Q: A glutamate on a helix of the target, an ArsR-type helix-turn-helix domain protein from Pseudomonadota, faces two loops of a nanobody. Both chains are numbered sequentially, without an antibody scheme.

The target is: MIDVDLAHKALAHPFRRIVLRWLKAPDTLLANAARLRSQHGVPLSSIAARSGLSQSTVSAHIAVLCEAGLIVATQVGQWRFVARDDSGIAAFVAQVVSDL

The starting nanobody is: QVQLQESGGGLVQPGGSLRLSCAASGTTIGDHRTGWYRQAPGKERELVASITSTGFTSYAESVEGRFTISRDNVKNTLYLQMNSLKPEDTAMYYCRDFFWGSWGQGTQVTVSS

The predicted pose of the binder on its target:
């Protein structure tokens, strides 16, 4: 169900692991950024604001995580929200447990 | 501004086939992971199939072996070939770009005798 090689490569970068951790507690990001609340996760701009990285740099990391199936993006109006892909993360964890 | 338009749904008997299309504009279909979701009445949307920018495909267990996701980068279109359709495949089908987070409006598939 998931490309395990892409998932391992996506998780090899510390910032992408930090992003996944932040997305476990999205209200923390929204409160710090004073941004729109959404069931679809947090705006990409909130991740950029908290990290201090440019939006283009954060967008590149988000693309890697989306390709790996570990997060999903949702367009709501003019905002792009990102959230954990729980089924993708669970599939990866199950494969790791099975193989290691 | 990414726009996705699904088509090809309809009413079909059990065992039948349909091919869904998703025409994209504002993005190149092969640049990002894209996929198909479905939502049956009273249920959550579920991922049915996806294809990465490099062509890696994955399927929900309930459709594996019966459905095939593909794309045509020249036509900028994502496809879902659905064979051996069952009543439980009845749902609204949506295409999605996972990076831009865009959805189409959906196309209804109804499998009924």
């Amino acid at each position: 169900m998931i490309d395990v090689d892409l998932a391992h490569k996506a998780l090899a970068h510390p910032f992408r692991r930090i992003v996944l951790r932040w997305l476990k507690a999205p209200d923390t990001l929204l409160a710090n950024a004073a941004r729109l609340r959404s069931q679809h996760g947090v705006p990409l701009s909130s991740i950029a604001a908290r990290s201090g990285l440019s939006q283009s740099t954060v967008s590149a990391h988000i693309a890697v995580l989306c390709e790996a199936g570990l997060i999903v993006a949702t367009q709501v109006g003019q905002w792009r929200f990102v959230a954990r892909d729980d089924s993708g993360i669970a599939a990866f964890v199950a494969q790791v447990v099975s193989d290691l | 501004q990414v726009q996705l338009q699904e088509s090809g749904g309809g009413l079909v008997q059990p065992g039948g086939s349909l091919r869904l299309s998703c025409a994209a504009s504002g993005t190149t279909i092969g640049d990002h992971r894209t996929g198909w979701y479905r939502q049956a009445p009273g249920k959550e949307r579920e991922l049915v199939a996806s294809i990465t920018s490099t062509g890696f495909t994955s399927y929900a267990e309930s459709v594996e072996g019966r459905f095939t996701i593909s794309r045509d980068n020249v036509k900028n279109t994502l496809y879902l070939q659905m064979n051996s359709l069952k009543p439980e495949d009845t749902a609204m089908y949506y295409c999605r770009d996972f990076f831009w987070g865009s959805w189409g409006q959906g196309t209804q598939v109804t499998v009924s005798s």

How do they meet?

A: That glutamate, Glu67, hydrogen-bonds to the binder's Arg33 in CDR1 and Ser53 in CDR2. CDR2 also covers the target's N-terminus, while CDR3 follows the target strand from Val72 to Gln75. All structures and binding outcomes here are computed estimates, and none has been measured.

Q: What happens with serine 53 to glycine in CDR2 and glycine 101 to phenylalanine in CDR3?

A: Predicted affinity falls sharply, and no reliable pose emerges. Glycine lacks the hydroxyl that bonded to the target's Glu67, and a ring at 101 may disturb the backbone pairing with its Gln75. Either edit could be responsible.

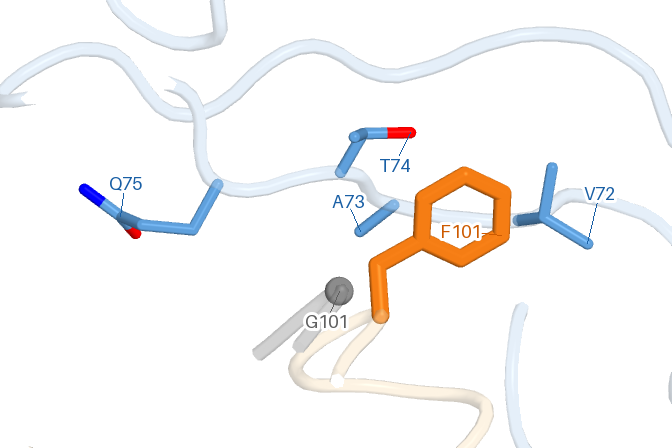
Glycine 101 to phenylalanine beside target Val72 to Gln75, with the old side chain gray, the new one orange and target residues blue. Only one of the repeated predictions is pictured each time, with dashes for its possible hydrogen bonds; the text counts only contacts that most of the models share.

Q: And phenylalanine 98 to asparagine, in CDR3?

A: Predicted affinity decreases, with the placement now uncertain. Phe98 rests on the target's Val72 and pairs backbones with Ala73. A small polar amide probably covers that hydrophobic spot poorly.

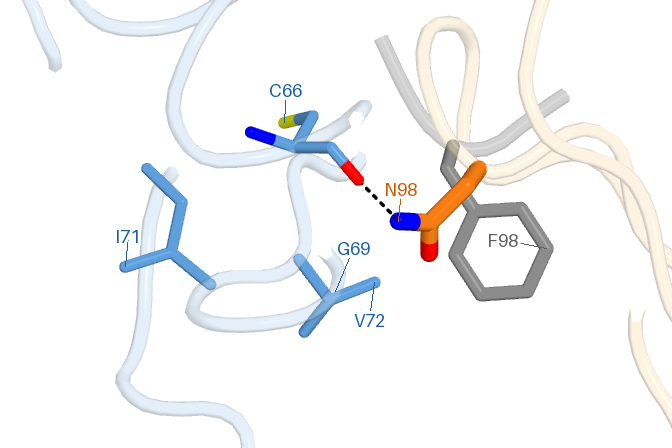
Phenylalanine 98 to asparagine near target Ile71 and Val72.

Q: What about threonine 52 to serine in CDR2 with arginine 96 to glycine at the base of CDR3?

A: Predicted affinity rises greatly, making this the current lead. Position 52 only grazes the target, and Gly96 gives up arginine's hydrogen bonds to target Ala73 and Thr74. However, the binder's Arg33 gains bonds to the backbone of target Cys66 and Glu67 and packs against Gly69. Removing bulk may let the loops settle closer, though neither edit is isolated.

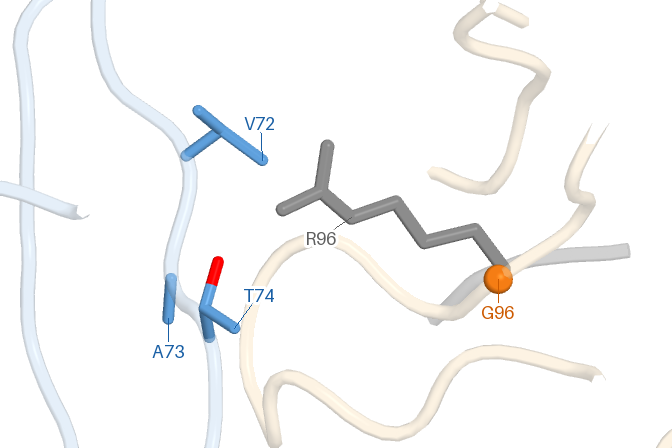
Arginine 96 to glycine opposite target Val72, Ala73 and Thr74.

Q: How do serine 52 to threonine, phenylalanine 56 to asparagine and phenylalanine 99 to histidine fare?

A: Predicted affinity drops steeply, leaving no dependable pose. In CDR2, Ser52 barely reaches the target, but Phe56 covers its first three residues. In CDR3, Phe99 lies on target Ile62, Ala63 and Cys66. Making both sites more polar plausibly costs hydrophobic burial.

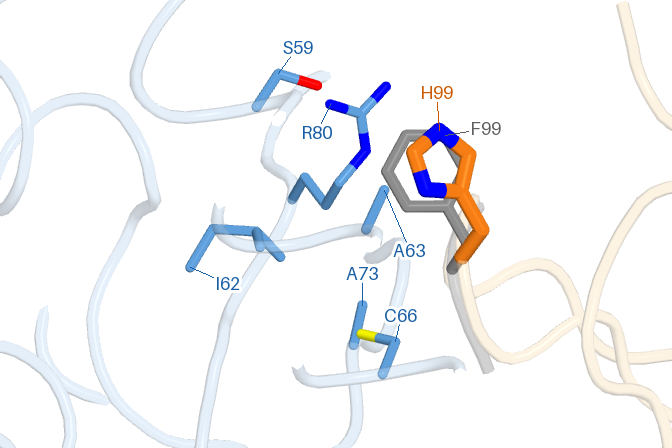
Phenylalanine 99 to histidine by target Ile62, Ala63 and Cys66.

Q: And serine 52 to threonine with tyrosine 59 to lysine and phenylalanine 98 to methionine?

A: There is a large fall in predicted affinity, and the complex cannot be placed with confidence. The two CDR2 residues make only glancing contacts, so losing the flat ring against target Val72 is a reasonable, unproven suspect.

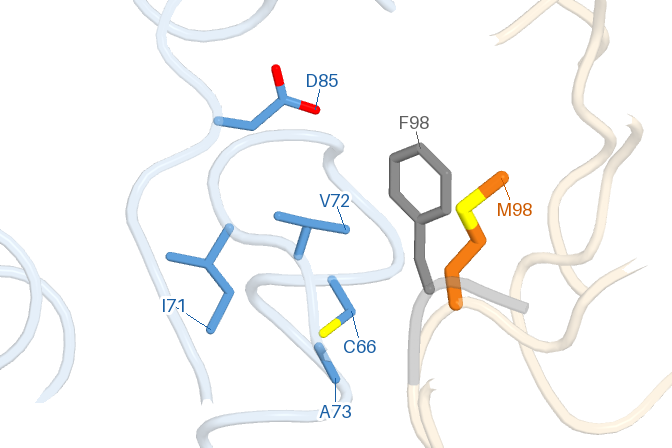
Phenylalanine 98 to methionine near target Val72 and Ala73.

Q: What does serine 58 to leucine do in CDR2?

A: Predicted affinity increases, and this becomes the current lead. Serine only brushes target Met1 and Gly88, whereas leucine packs against Ile2 and Gly88, apparently filling spare room with a hydrophobic group. The binder's neighbouring Thr57 also gains a backbone bond with target Met1.

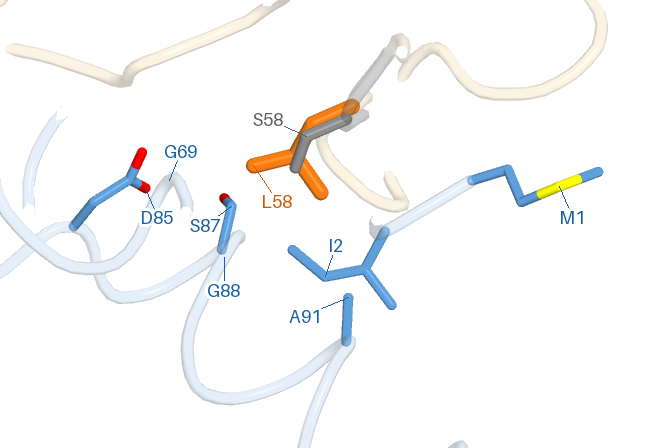
Serine 58 to leucine among target Met1, Ile2 and Gly88.

Q: And next door, threonine 57 to valine?

A: Predicted affinity is essentially unchanged, so threonine stays. Valine has a similar shape and keeps the bond to target Met1, which runs between backbones and needs no hydroxyl.

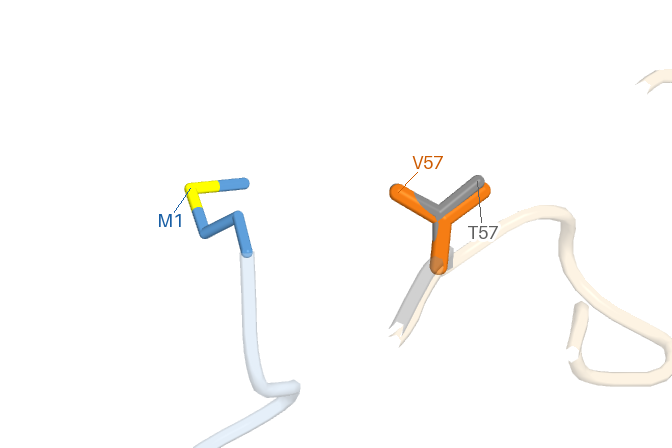
Threonine 57 to valine beside target Met1.

Q: What about threonine 57 to lysine with phenylalanine 99 to arginine?

A: Predicted affinity decreases sharply, and no trustworthy pose remains. Lysine could in principle keep the backbone bond to target Met1, but arginine brings charge to the nonpolar Ile62 and Ala63, which seems the likelier problem.

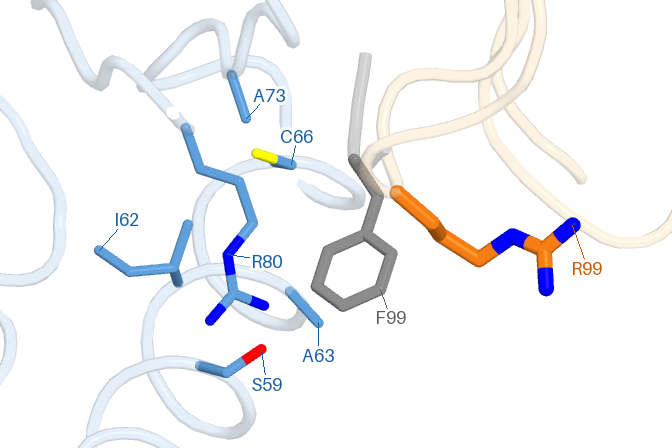
Phenylalanine 99 to arginine by target Ile62, Ala63 and Arg80.

Q: How about serine 53 to arginine, threonine 57 to tryptophan and phenylalanine 99 to methionine?

A: This step brings a steep fall in predicted affinity, with no settled pose. Larger side chains now occupy the positions bonding to target Glu67 and Met1, and a flexible chain replaces the ring on Ile62 and Ala63. Their effects cannot be separated.

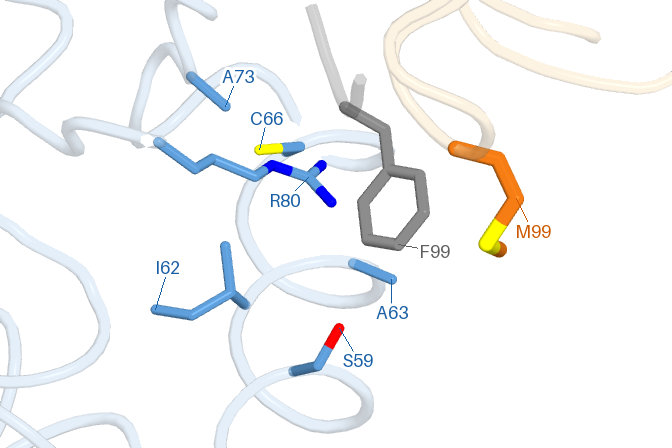
Phenylalanine 99 to methionine near target Ile62 and Ala63.

Q: And arginine 33 to glutamine in CDR1 with phenylalanine 98 to tyrosine?

A: Predicted affinity falls a long way, and the docking is uncertain. Arg33 bonds to the backbone of target Cys66 and Glu67, which shorter, neutral glutamine may struggle to match. Tyrosine keeps a ring for target Val72, making it the milder change chemically.

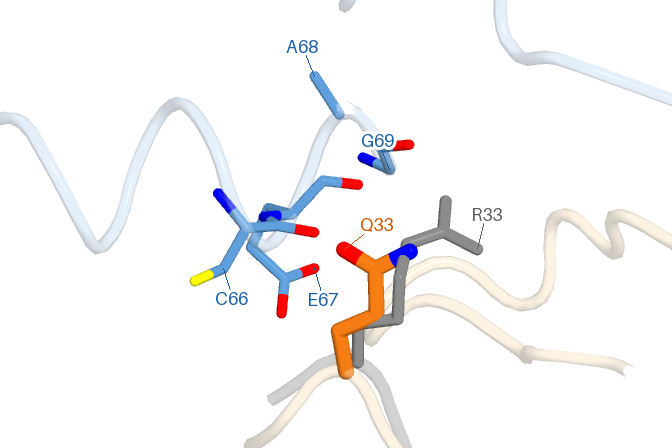
Arginine 33 to glutamine, overlaid on the earlier pose beside target Cys66 to Gly69.

Q: What follows from phenylalanine 56 to tyrosine, phenylalanine 99 to tyrosine and glycine 101 to serine?

A: A large decrease in predicted affinity, without a convincing pose. Each edit adds a hydroxyl, at positions meeting target Asp3, Ile62 and Ala63, and Gln75 respectively. Crowding or an unpaired buried hydroxyl could be the cause, but the contacts do not say.

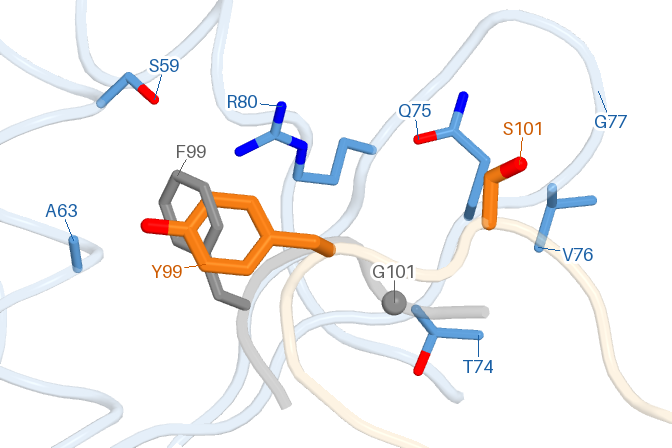
Phenylalanine 99 to tyrosine and glycine 101 to serine, overlaid on the earlier pose near target Ala63, Gln75 and Arg80.

Q: And serine 53 to lysine, phenylalanine 98 to tyrosine and tryptophan 100 to tyrosine?

A: Predicted affinity rises, and all three enter the current lead. Tyr98 keeps its contacts with target Val72 and Ala73, while adding packing and a hydrogen bond to Asp85. The binder's framework Leu47 gains a bond to target Ser87. Lys53 retains only the backbone bond to target Glu67, and Tyr100 loosens the contact with Arg80. Tyr98 looks the most helpful, though it is not isolated.

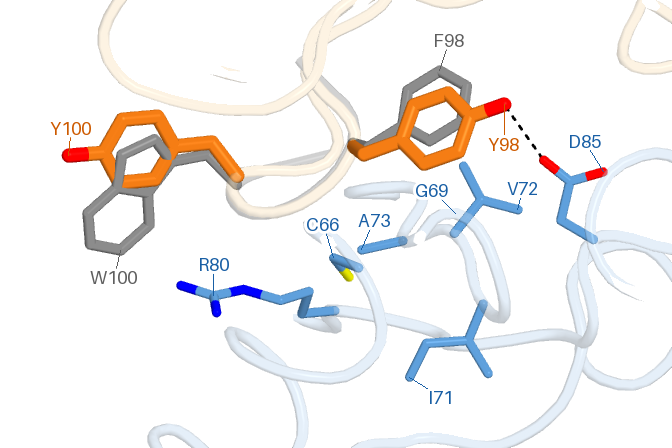
Phenylalanine 98 to tyrosine and tryptophan 100 to tyrosine, with target Val72, Arg80 and Asp85.

Q: What about aspartate 97 to threonine and glycine 101 to lysine, both in CDR3?

A: Predicted affinity falls heavily. The pose shifts, Thr97 loses a faint contact with target Ala73, and Lys101 no longer pairs with Gln75. The binder's framework Arg45 and Leu47 lose their bonds to target Thr74 and Ser87, and new contacts elsewhere do not compensate. A long side chain at 101 may not fit along the strand.

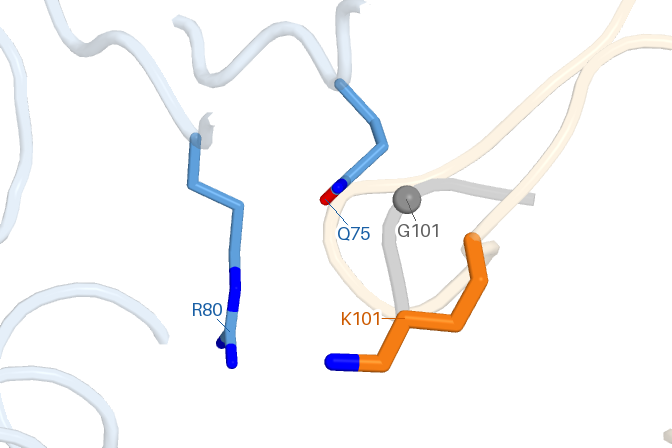
Glycine 101 to lysine near target Gln75 and Arg80, with the old binder overlaid on the new pose.

Q: And threonine 57 to lysine, leucine 58 to threonine and tyrosine 98 to phenylalanine?

A: Predicted affinity decreases greatly. Lys57 loses threonine's hydrogen bonds to target Met1 and Ile2, Thr58 trades leucine's packing for a bond to Met1, and Phe98 lets go of Asp85. Extra packing by the binder's Lys53 and Phe56 apparently cannot offset all this.

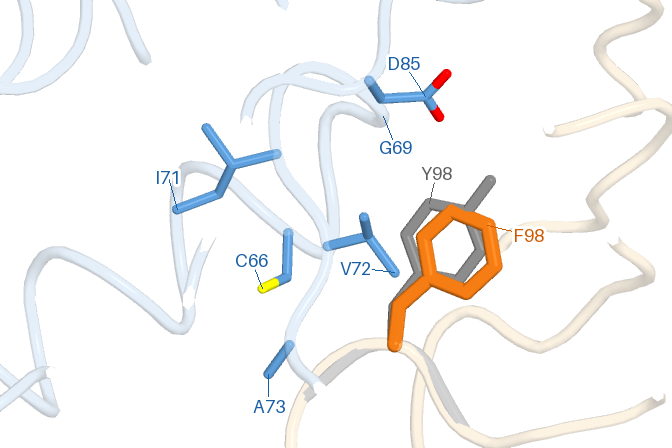
Tyrosine 98 to phenylalanine near target Val72 and Asp85.

Q: What does threonine 57 to proline do?

A: Predicted affinity plunges, and no credible pose is found. Proline has no backbone NH and restricts the chain's shape, so it probably breaks the pairing with target Met1 and Ile2.

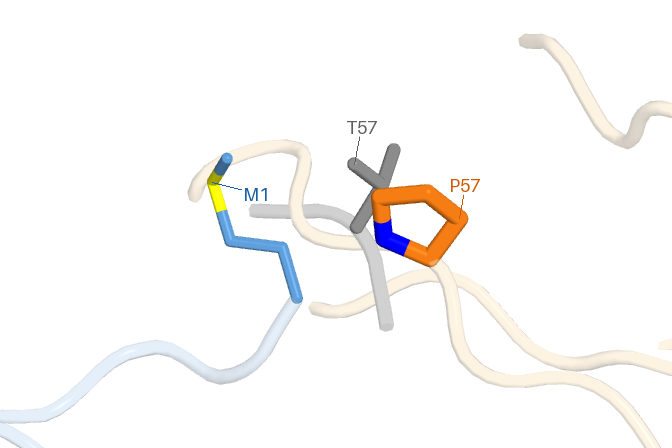
Threonine 57 to proline beside target Met1.

Q: And arginine 33 to leucine?

A: The fall in predicted affinity is large, and the binder's position becomes unclear. Leucine's side chain cannot donate hydrogen bonds to target Cys66 and Glu67. This single edit suggests that hydrophobic packing is no substitute for arginine's reach and polar tip.

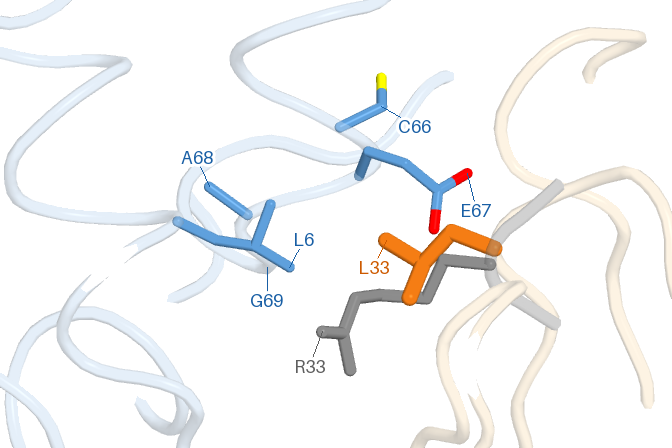
Arginine 33 to leucine, overlaid on the earlier pose by target Cys66, Glu67 and Gly69.

Q: How do serine 52 to isoleucine and lysine 53 to glutamine fare?

A: Predicted affinity decreases steeply, with no firm pose. Ser52 skims target Leu6 and Glu67, where branched isoleucine may be too bulky, and glutamine removes a positive charge near Glu67. Both explanations are tentative.

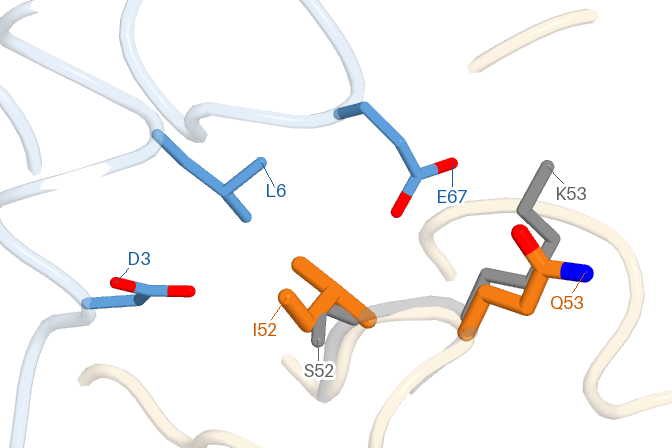
Serine 52 to isoleucine and lysine 53 to glutamine, overlaid on the earlier pose near target Asp3, Leu6 and Glu67.

Q: And tyrosine 98 to tryptophan?

A: Predicted affinity falls. Tryptophan still contacts target Val72 and Ala73 and bonds to Asp85, but no longer packs against Asp85. The binder's Phe99 gains contact with target Cys66, while its Leu47 loses the bond to Ser87. The larger ring seems to fit less neatly.

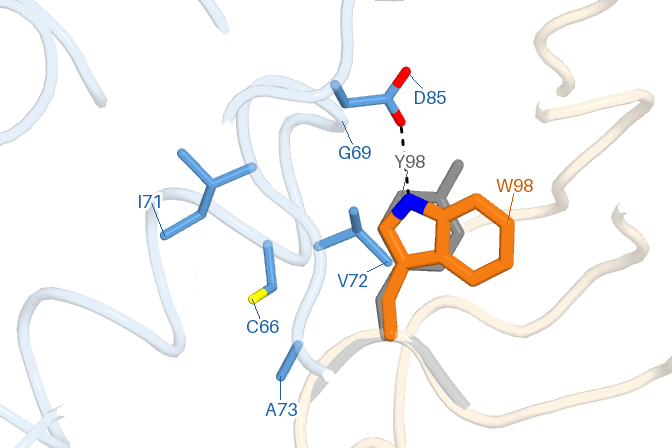
Tyrosine 98 to tryptophan near target Val72, Ala73 and Asp85.

Q: Which design comes out best?

A: The current lead, carrying Ser52, Lys53, Leu58, Gly96, Tyr98 and Tyr100. Its modelled interface is confident, and its predicted affinity is far above that of the start.

Its sequence is: QVQLQESGGGLVQPGGSLRLSCAASGTTIGDHRTGWYRQAPGKERELVASISKTGFTLYAESVEGRFTISRDNVKNTLYLQMNSLKPEDTAMYYCGDYFYGSWGQGTQVTVSS

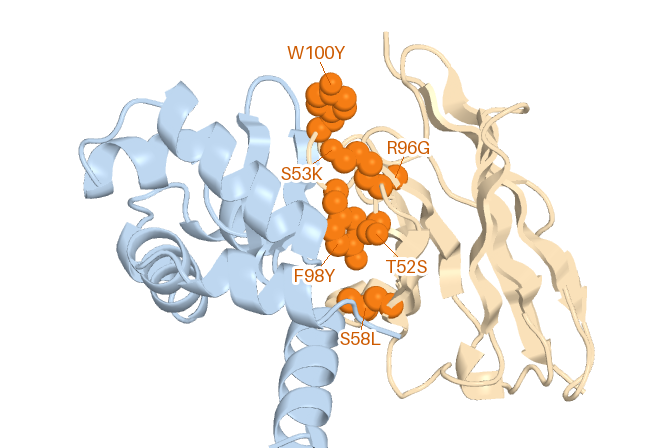
The final complex, with the target pale blue, the binder pale orange and side chains that differ from the start as orange spheres.

Q: What does this target want from a binder?

A: The predictions favor arginine at binder position 33, bonding to the target backbone at Cys66 and Glu67. They favor an aromatic ring at 98 over target Val72, preferably tyrosine reaching Asp85, and leucine at 58 against target Ile2 and Gly88. Binder position 57 needs a backbone able to pair with the target's N-terminus, as with threonine or valine. Framework Arg45, Leu47 and Trp103 add support around target Val72, Thr74 and Asp85.

With less certainty, because the edits come in groups, the predictions favor phenylalanine at binder positions 56 and 99, glycine at 96 and 101, and serine at 52. They argue against proline at 57, leucine at 33, asparagine or tryptophan at 98 and, more tentatively, polar groups against the target's Ile62 and Ala63.